# Fitting a helical minibinder to a DUF4054 domain-containing protein

How does a small protein cover a surface that is partly oily and partly polar? This site on a DUF4054 domain-containing protein mixes aromatic rings and leucines with charged side chains and exposed loop backbone. Burying hydrocarbon is generally favorable, but a polar group stripped of water needs a new partner.

Target sequence: MQLLSQKEFQELTSKSTNADFDTLEKAAENMINPLTGMYYERNSIDEDTDTNRVNWFKKALALQIEYMDDIGATSTYEMAQKDVKSISIDGTSISTGTSPTDSATNGVYNLALEYLFYTGLLYRGISSC

Starting binder, 65 residues: SNEEREQIKKAIARNEMLIMMIIDHIQEIEASGDQSQEARDMLRFLYQMLADITRIVRKLKRMLQ

Modelled complex:
């Protein structure tokens, strides 16, 4: 089951995707879920009572879907082809977007990452003695 | 333009807040003493992200000068 429906995406962004939504959503999940330790594969997002965490996570997915649709890439290999061109120009890759915050880290859009930080789901370490 | 400058200032503030969150997260993992591969992988990601966001902030600040 998808973690973000097309209806929820449209409600959050007021947009439709150019590419296939199901493909984009799965690609976004593949980028984001490992950062959270697969939290919503181990826990039902529909049963999570922390509504803020759910809303922030879904917004992160929506932003990542929007980002991948905008750049036309859905995998780290495809993104690396585009990012290598930007990085090869060097010093200007960060400034080539329409907004100064449009860059991404390891294929995850920085604004989406900001929302992931708000969720509290990013790996923080294991308590040890 | 004045509108453009205000948008740049907002982007700087947003990215500086993100930098603080990244640093706090790094410090939390490092203070935990966690030496697992998962900790190392997250630290590598966080340091890369920190470098990228810091570069963005420097560029944005230069645009205001």
């Amino acid at each position: 089951m998808q973690l973000l429906s097309q209806k929820e995406f449209q409600e959050l962004t007021s947009k439709s995707t150019n590419a296939d939504f199901d493909t984009l959503e799965k690609a976004a999940e593949n980028m984001i879920n490992p950062l959270t330790g697969m939290y919503y594969e181990r826990n039902s997002i529909d049963e999570d009572t922390d509504t803020n965490r759910v809303n922030w996570f879904k917004k992160a997915l929506a932003l990542q879907i929007e980002y991948m649709d905008d750049i036309g890439a859905t995998s780290t290999y495809e993104m690396a082809q585009k990012d290598v061109k930007s990085i090869s120009i060097d010093g200007t890759s960060i400034s080539t977007g329409t907004s100064p915050t449009d860059s991404a880290t390891n294929g995850v859009y920085n604004l989406a990452l900001e929302y992931l930080f708000y969720t509290g789901l990013l790996y923080r370490g294991i308590s040890s003695c | 333009s004045n509108e453009e400058r205000e948008q740049i200032k907002k982007a700087i503030a947003r990215n500086e807040m993100l930098i603080m969150m990244i640093i706090d997260h790094i410090q939390e993992i490092e203070a935990s003493g966690d030496q697992s591969q998962e900790a190392r992988d997250m630290l590598r990601f966080l340091y890369q992200m920190l470098a990228d966001i810091t570069r963005i902030v420097r560029k944005l600040k230069r645009m205001l000068q």

The binder faces the site with two helices and their connecting loop. Each mutant is made from, and compared with, the best design so far, called the parent. All structures and outcomes here are computed rather than measured, so treat them as plausible guesses.

## I29->V

Problem: What does I29->V, which removes one carbon in helix 1, do?

Solution: Predicted binding is reduced. The parent's isoleucine rests against target R124, and valine may be too short to do the same. The model cannot place this mutant reliably, so that explanation is tentative.

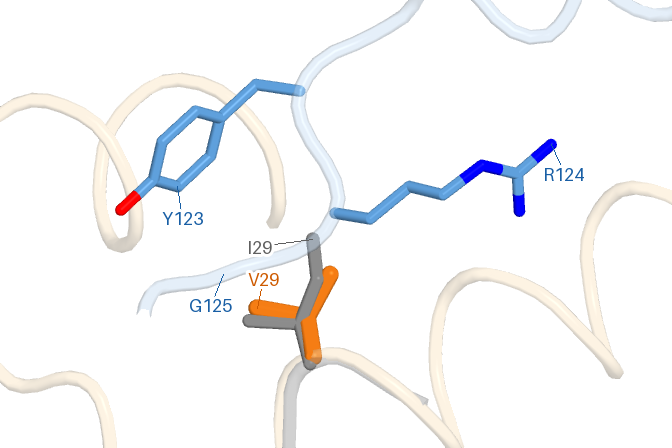
I29->V is overlaid on the parent's pose, with the old side chain gray, the new one orange, and target Y123, R124 and G125 blue. The close-ups each come from a single predicted structure, whose polar contacts are dashed; the discussion ignores those that don't recur across predictions.

## L46->G

Problem: How does the binder fare with L46->G in helix 2?

Solution: It is less likely to bind, by the model. Leucine touches the ring of target F117, whereas the mutant's position is uncertain. Glycine has no side chain and tends to loosen helices, and either property could contribute.

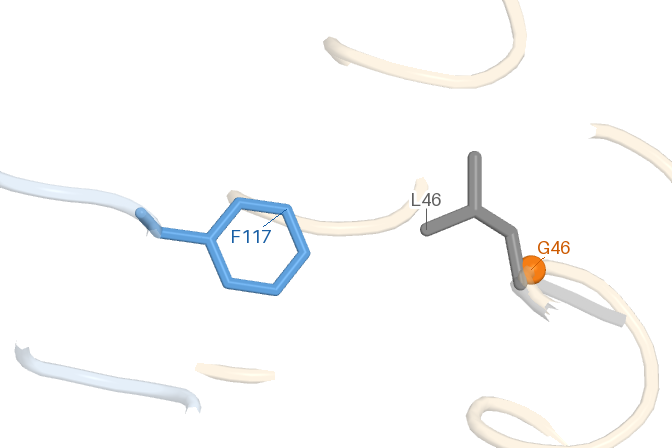
L46->G is overlaid on the parent's pose beside target F117.

## L18->A

Problem: What follows from L18->A in helix 1?

Solution: The mutant is a poorer predicted binder. Leucine lies against target E114 and F117, and no dependable arrangement emerges with alanine. Since alanine suits helices well, lost packing is a likelier cause than a weakened helix.

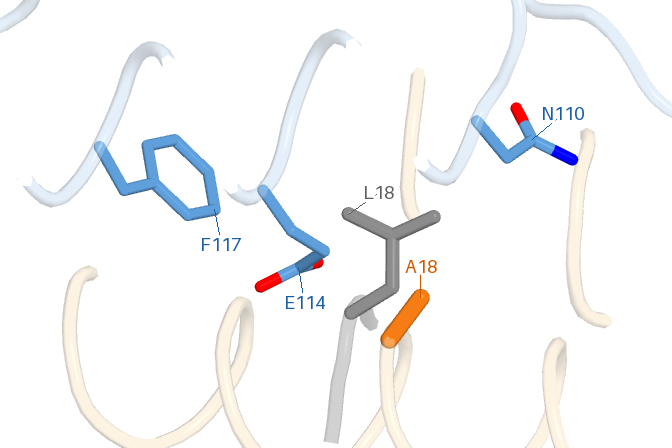
L18->A is shown with target N110, E114 and F117.

## D34->I/F45->R

Problem: What happens when D34->I/F45->R changes the loop and helix 2 together?

Solution: Predicted binding is reduced. In the parent, D34 hydrogen-bonds to target Y123 and the backbone of I126, while binder F45 sits against target L35, T105 and L113. Isoleucine's side chain cannot form those bonds, and arginine brings charge to a largely nonpolar patch. The mutant's placement is unresolved, and this pair cannot apportion the blame.

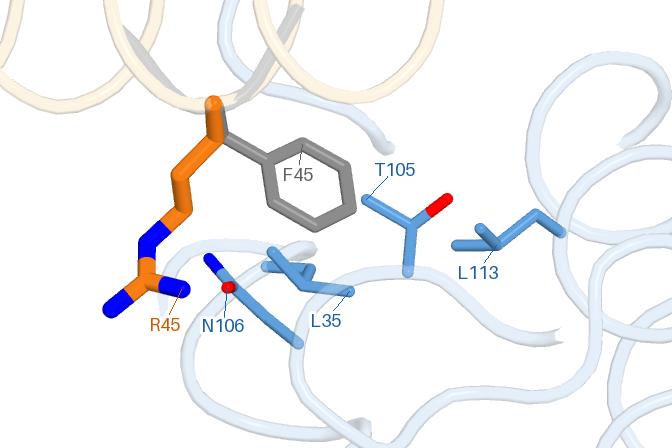
F45->R is overlaid on the parent's pose among target L35, T105, N106 and L113.

## H25->W

Problem: What does a larger ring in helix 1, H25->W, do?

Solution: By the model, binding becomes less likely. Histidine fits among target F117, L122 and R124 and hydrogen-bonds to the backbone of Y123. Tryptophan may be too bulky to keep that geometry, though there is no trustworthy mutant structure to check.

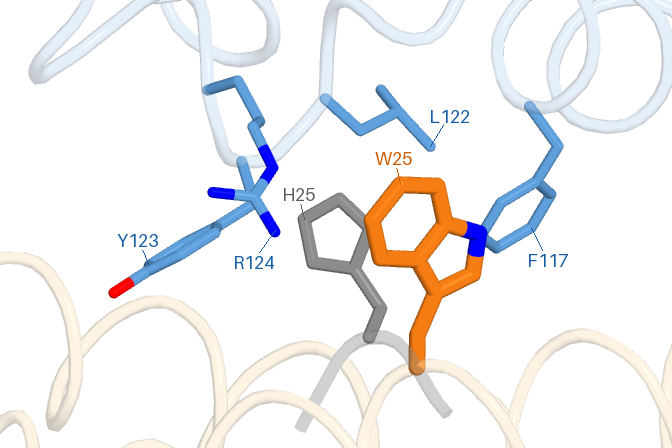
H25->W appears with target F117, L122, Y123 and R124.

## M21->Q

Problem: How does M21->Q, similar in length but more polar, suit helix 1?

Solution: It gives a poorer predicted binder. Methionine lies across target F117 and Y118, and its flexible, sulfur-containing chain suits aromatic rings. The mutant's contacts are uncertain, but an amide presumably costs more to bury there.

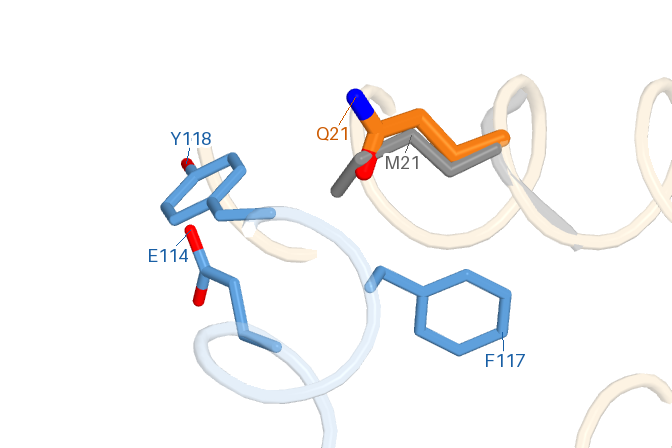
M21->Q is overlaid on the parent's pose near target E114, F117 and Y118.

## A11->G/L18->Y

Problem: What comes of the helix 1 pair A11->G/L18->Y?

Solution: Predicted binding is reduced. Binder A11 has no consistent partner, while L18 meets target E114 and F117, and the model settles on no clear mutant complex. Glycine might destabilize the helix, or tyrosine might crowd the interface, but the two effects cannot be separated.

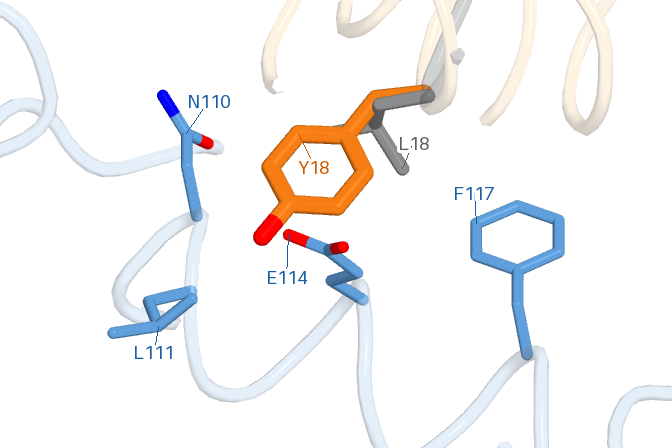
L18->Y is overlaid on the parent's pose with target N110, L111, E114 and F117.

## D52->N

Problem: What does exchanging an acid for its amide, D52->N, do in helix 2?

Solution: Predicted binding is greatly improved, and this mutant becomes the parent. Aspartate only grazes target A104 and T105, whereas asparagine hydrogen-bonds to the A104 backbone. The shapes are nearly identical, so the gain probably comes from supplying a hydrogen-bond donor and removing a charge that is costly to bury.

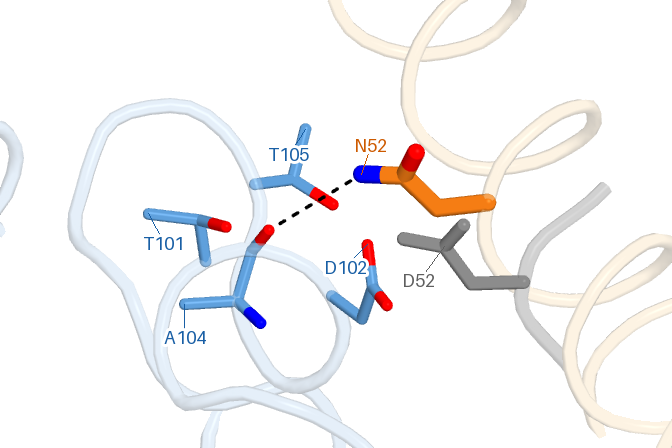
D52->N is shown with target T101, D102, A104 and T105.

## I53->T

Problem: How does the neighboring helix 2 mutation, I53->T, fare?

Solution: Predicted binding is essentially unchanged, and the parent stays. Isoleucine leans on target N110, which the smaller threonine merely brushes. That contact seems to contribute little.

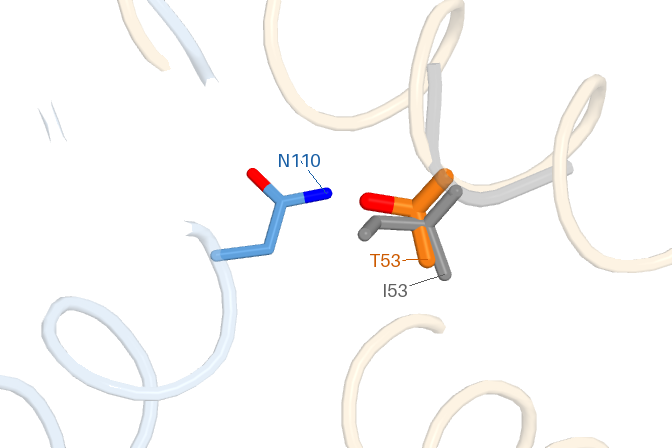
I53->T appears beside target N110.

## H25->Q

Problem: What happens when H25->Q trades a ring for an amide in helix 1?

Solution: The mutant is less likely to bind, by the model. Glutamine keeps contact with target F117 but loses L122, R124 and the bond to the Y123 backbone. Binder I29 shifts from target R124 to Y123, and binder E28 loses its salt bridge to R124. With tryptophan also disfavored, histidine's compact, polar ring appears to organize this region.

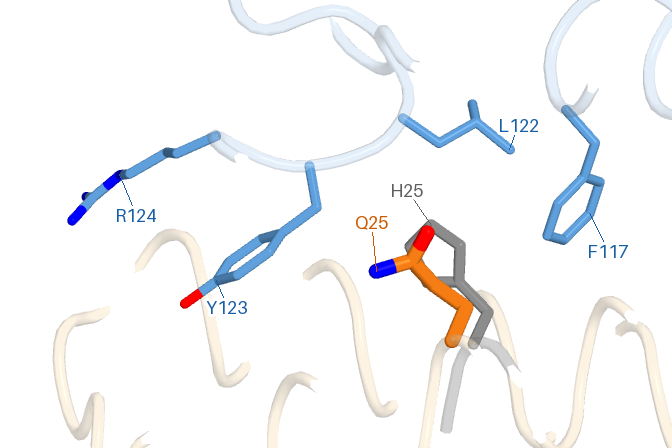
H25->Q is shown among target F117, L122, Y123 and R124.

## M49->S

Problem: What does the much shorter side chain of M49->S do in helix 2?

Solution: It makes a better predicted binder, which becomes the parent. Methionine reaches target T105, L113 and F117, but serine touches only T105. Binder F45 gains target V108, while binder L46 leaves F117. Lost contacts alone do not explain a gain; perhaps a small residue lets the helix settle more comfortably.

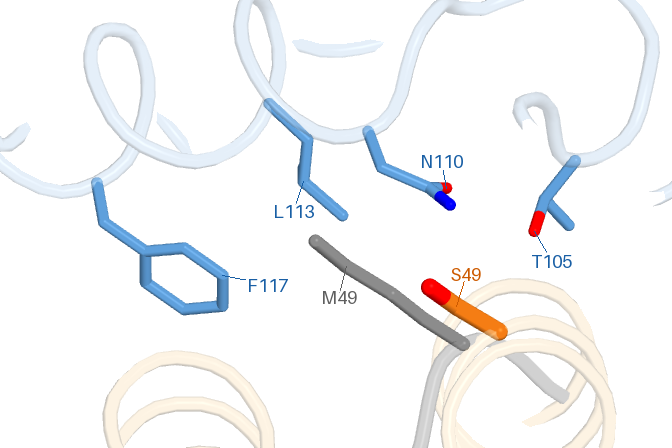
M49->S appears with target T105, N110, L113 and F117.

## Q48->S/N52->H

Problem: How does the helix 2 pair Q48->S/N52->H compare with the parent?

Solution: Predicted binding is sharply reduced. Binder position 48 trades a glancing touch on target T105 for one on N106. Histidine 52 keeps the bond to the target's A104 backbone, but only rests against T105, where the parent's asparagine makes a hydrogen bond. That loss or the ring's bulk may matter, although neither mutation is tested alone.

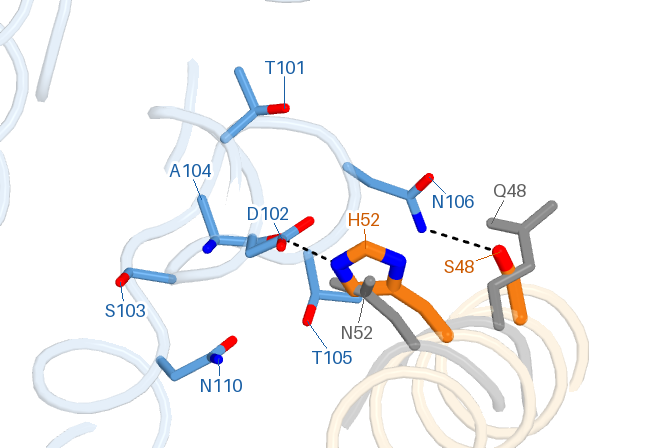
Q48->S/N52->H is shown with target T101, D102, S103, A104, T105, N106 and N110.

## L18->Q

Problem: What is the effect of a polar side chain, L18->Q, in helix 1?

Solution: The mutant is far less likely to bind, by the model. Leucine's packing against target N110, E114 and F117 gives way to a hydrogen bond with the N110 backbone, and binder L46 regains F117. Neither gain appears to repay the lost nonpolar fit, consistent with the alanine result.

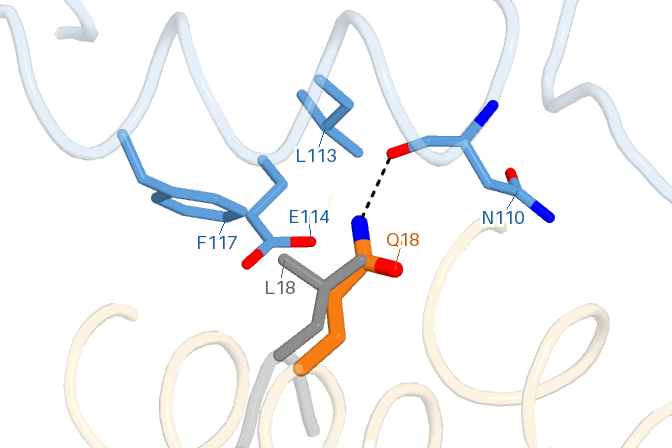
L18->Q appears with target N110, L113, E114 and F117.

## M42->V

Problem: How does a short, branched side chain, M42->V, serve helix 2?

Solution: Predicted binding is reduced. Methionine spans target L35, L122 and Y123, while valine reaches only Y123. Binder D34 also stops packing against that tyrosine, although binder H25 gains a bond to the target's L122 backbone. Position 42 seems to need reach as well as nonpolar character.

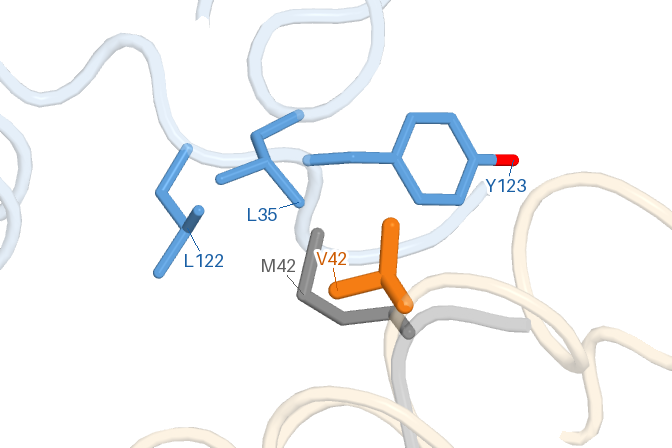
M42->V is shown with target L35, L122 and Y123.

## I29->E

Problem: What does adding a negative charge to helix 1 with I29->E do?

Solution: The result is a poorer predicted binder. Glutamate replaces packing against target R124 with a salt bridge. Binder H25 and E28 pick up target Y123, but binder D34 and E38 lose it. An exposed ion pair may be worth too little to offset this rearrangement, and the valine result likewise suggests that isoleucine's fit matters.

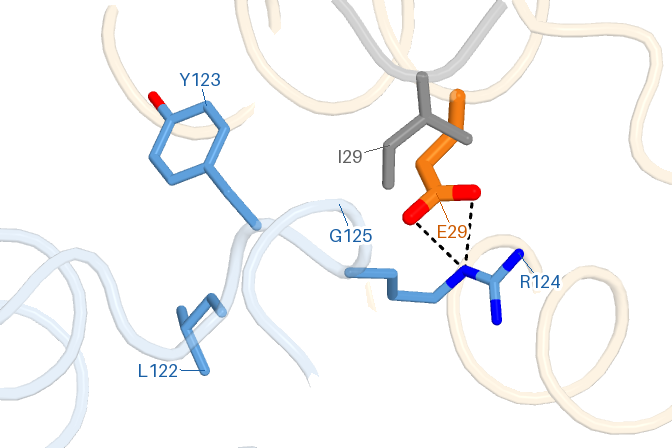
I29->E appears with target L122, Y123, R124 and G125.

## D34->I

Problem: What does the loop mutation D34->I do by itself?

Solution: Modelled binding is reduced. Aspartate hydrogen-bonds to target Y123 and touches G125, whereas isoleucine turns to target I126, joined by binder I29 and A39. Binder E38 and M42 both lose Y123. The aspartate plausibly holds that tyrosine where its neighbors can pack around it.

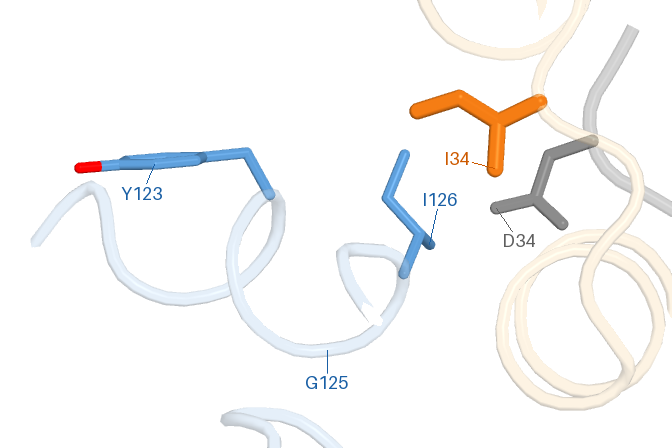
D34->I is shown with target Y123, G125 and I126.

## S49->A/I56->L

Problem: What follows from two modest helix 2 changes, S49->A/I56->L?

Solution: Predicted binding is improved, and both mutations pass into the parent. Binder position 49 still touches target T105, and position 56 still touches target D102, while binder Q48 gains a hydrogen bond to target N106. Alanine and leucine both favor helices more than the residues they replace, which may help, but neither can be credited alone.

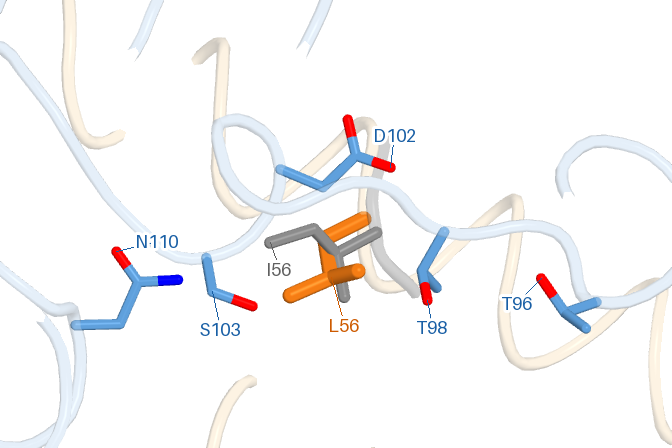
I56->L appears with target T96, T98, D102, S103 and N110.

## E38->I

Problem: What happens when E38->I replaces a charge with hydrocarbon in helix 2?

Solution: Predicted binding is about the same, so the parent is kept. Either side chain rests on target Y123. Elsewhere, binder R14 gains target L111 and binder H25 bonds to target R124, while binder M21 loses target E114 and binder S36 loses its bond to Y123. These shifts may roughly cancel.

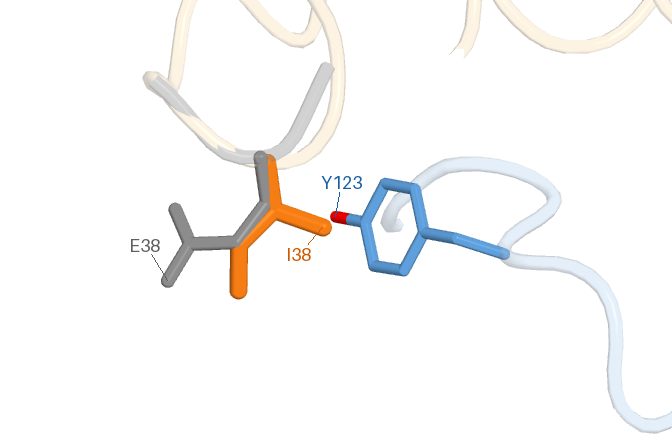
E38->I is shown beside target Y123.

## E38->Q

Problem: How does the neutral amide of E38->Q fare at the same position?

Solution: The mutant is about as likely to bind as the parent, by the model, and is not carried forward. Glutamine lies against target Y123 just as glutamate does, suggesting that charge matters little here.

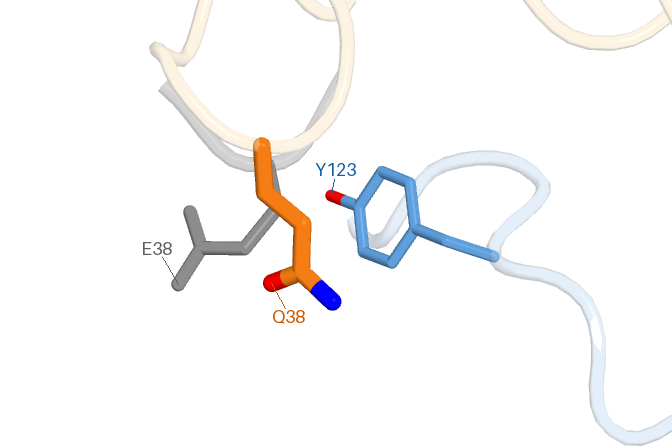
E38->Q appears beside target Y123.

## The overall best design

The best design comes from the S49->A/I56->L mutant and differs from the start by M49->A/D52->N/I56->L. It is a far better predicted binder than the start, and the model is confident of its interface.

Final sequence: SNEEREQIKKAIARNEMLIMMIIDHIQEIEASGDQSQEARDMLRFLYQALANITRLVRKLKRMLQ

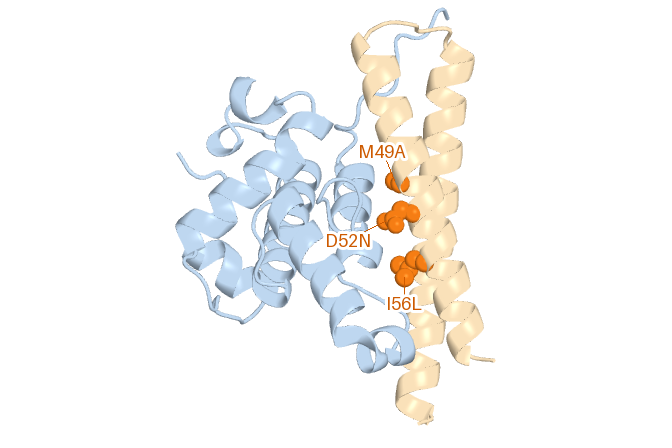
The final complex shows the target in pale blue and the binder in pale orange, with the changed side chains A49, N52 and L56 as orange spheres.

## What does this target want from a binder?

The predictions favor well-fitted nonpolar side chains around target F117 and Y118, particularly binder L18 and M21. Binder M42 supplies the length to span target L35, L122 and Y123. Binder F45 covers the adjoining patch, though its contribution is never isolated.

Along the target's Y123 and R124 loop, they favor histidine at binder position 25 for packing and a backbone hydrogen bond, isoleucine at 29 against the arginine, and aspartate at 34 to bond with the tyrosine.

Opposite target A104 and T105, the model prefers a compact, neutral hydrogen-bond donor at binder position 52, where asparagine gives the largest predicted gain. It also prefers a small residue at 49, with alanine there and leucine at 56 the best combination tried. Binder positions 38 and 53 tolerate the replacements tested.

The predictions argue against shrinking binder residues 18, 29 or 42, placing glutamine at 18 or 21, putting glycine at 46, or replacing H25 or D34. A new hydrogen bond or salt bridge is no guarantee of better predicted binding when it displaces packing that already fits.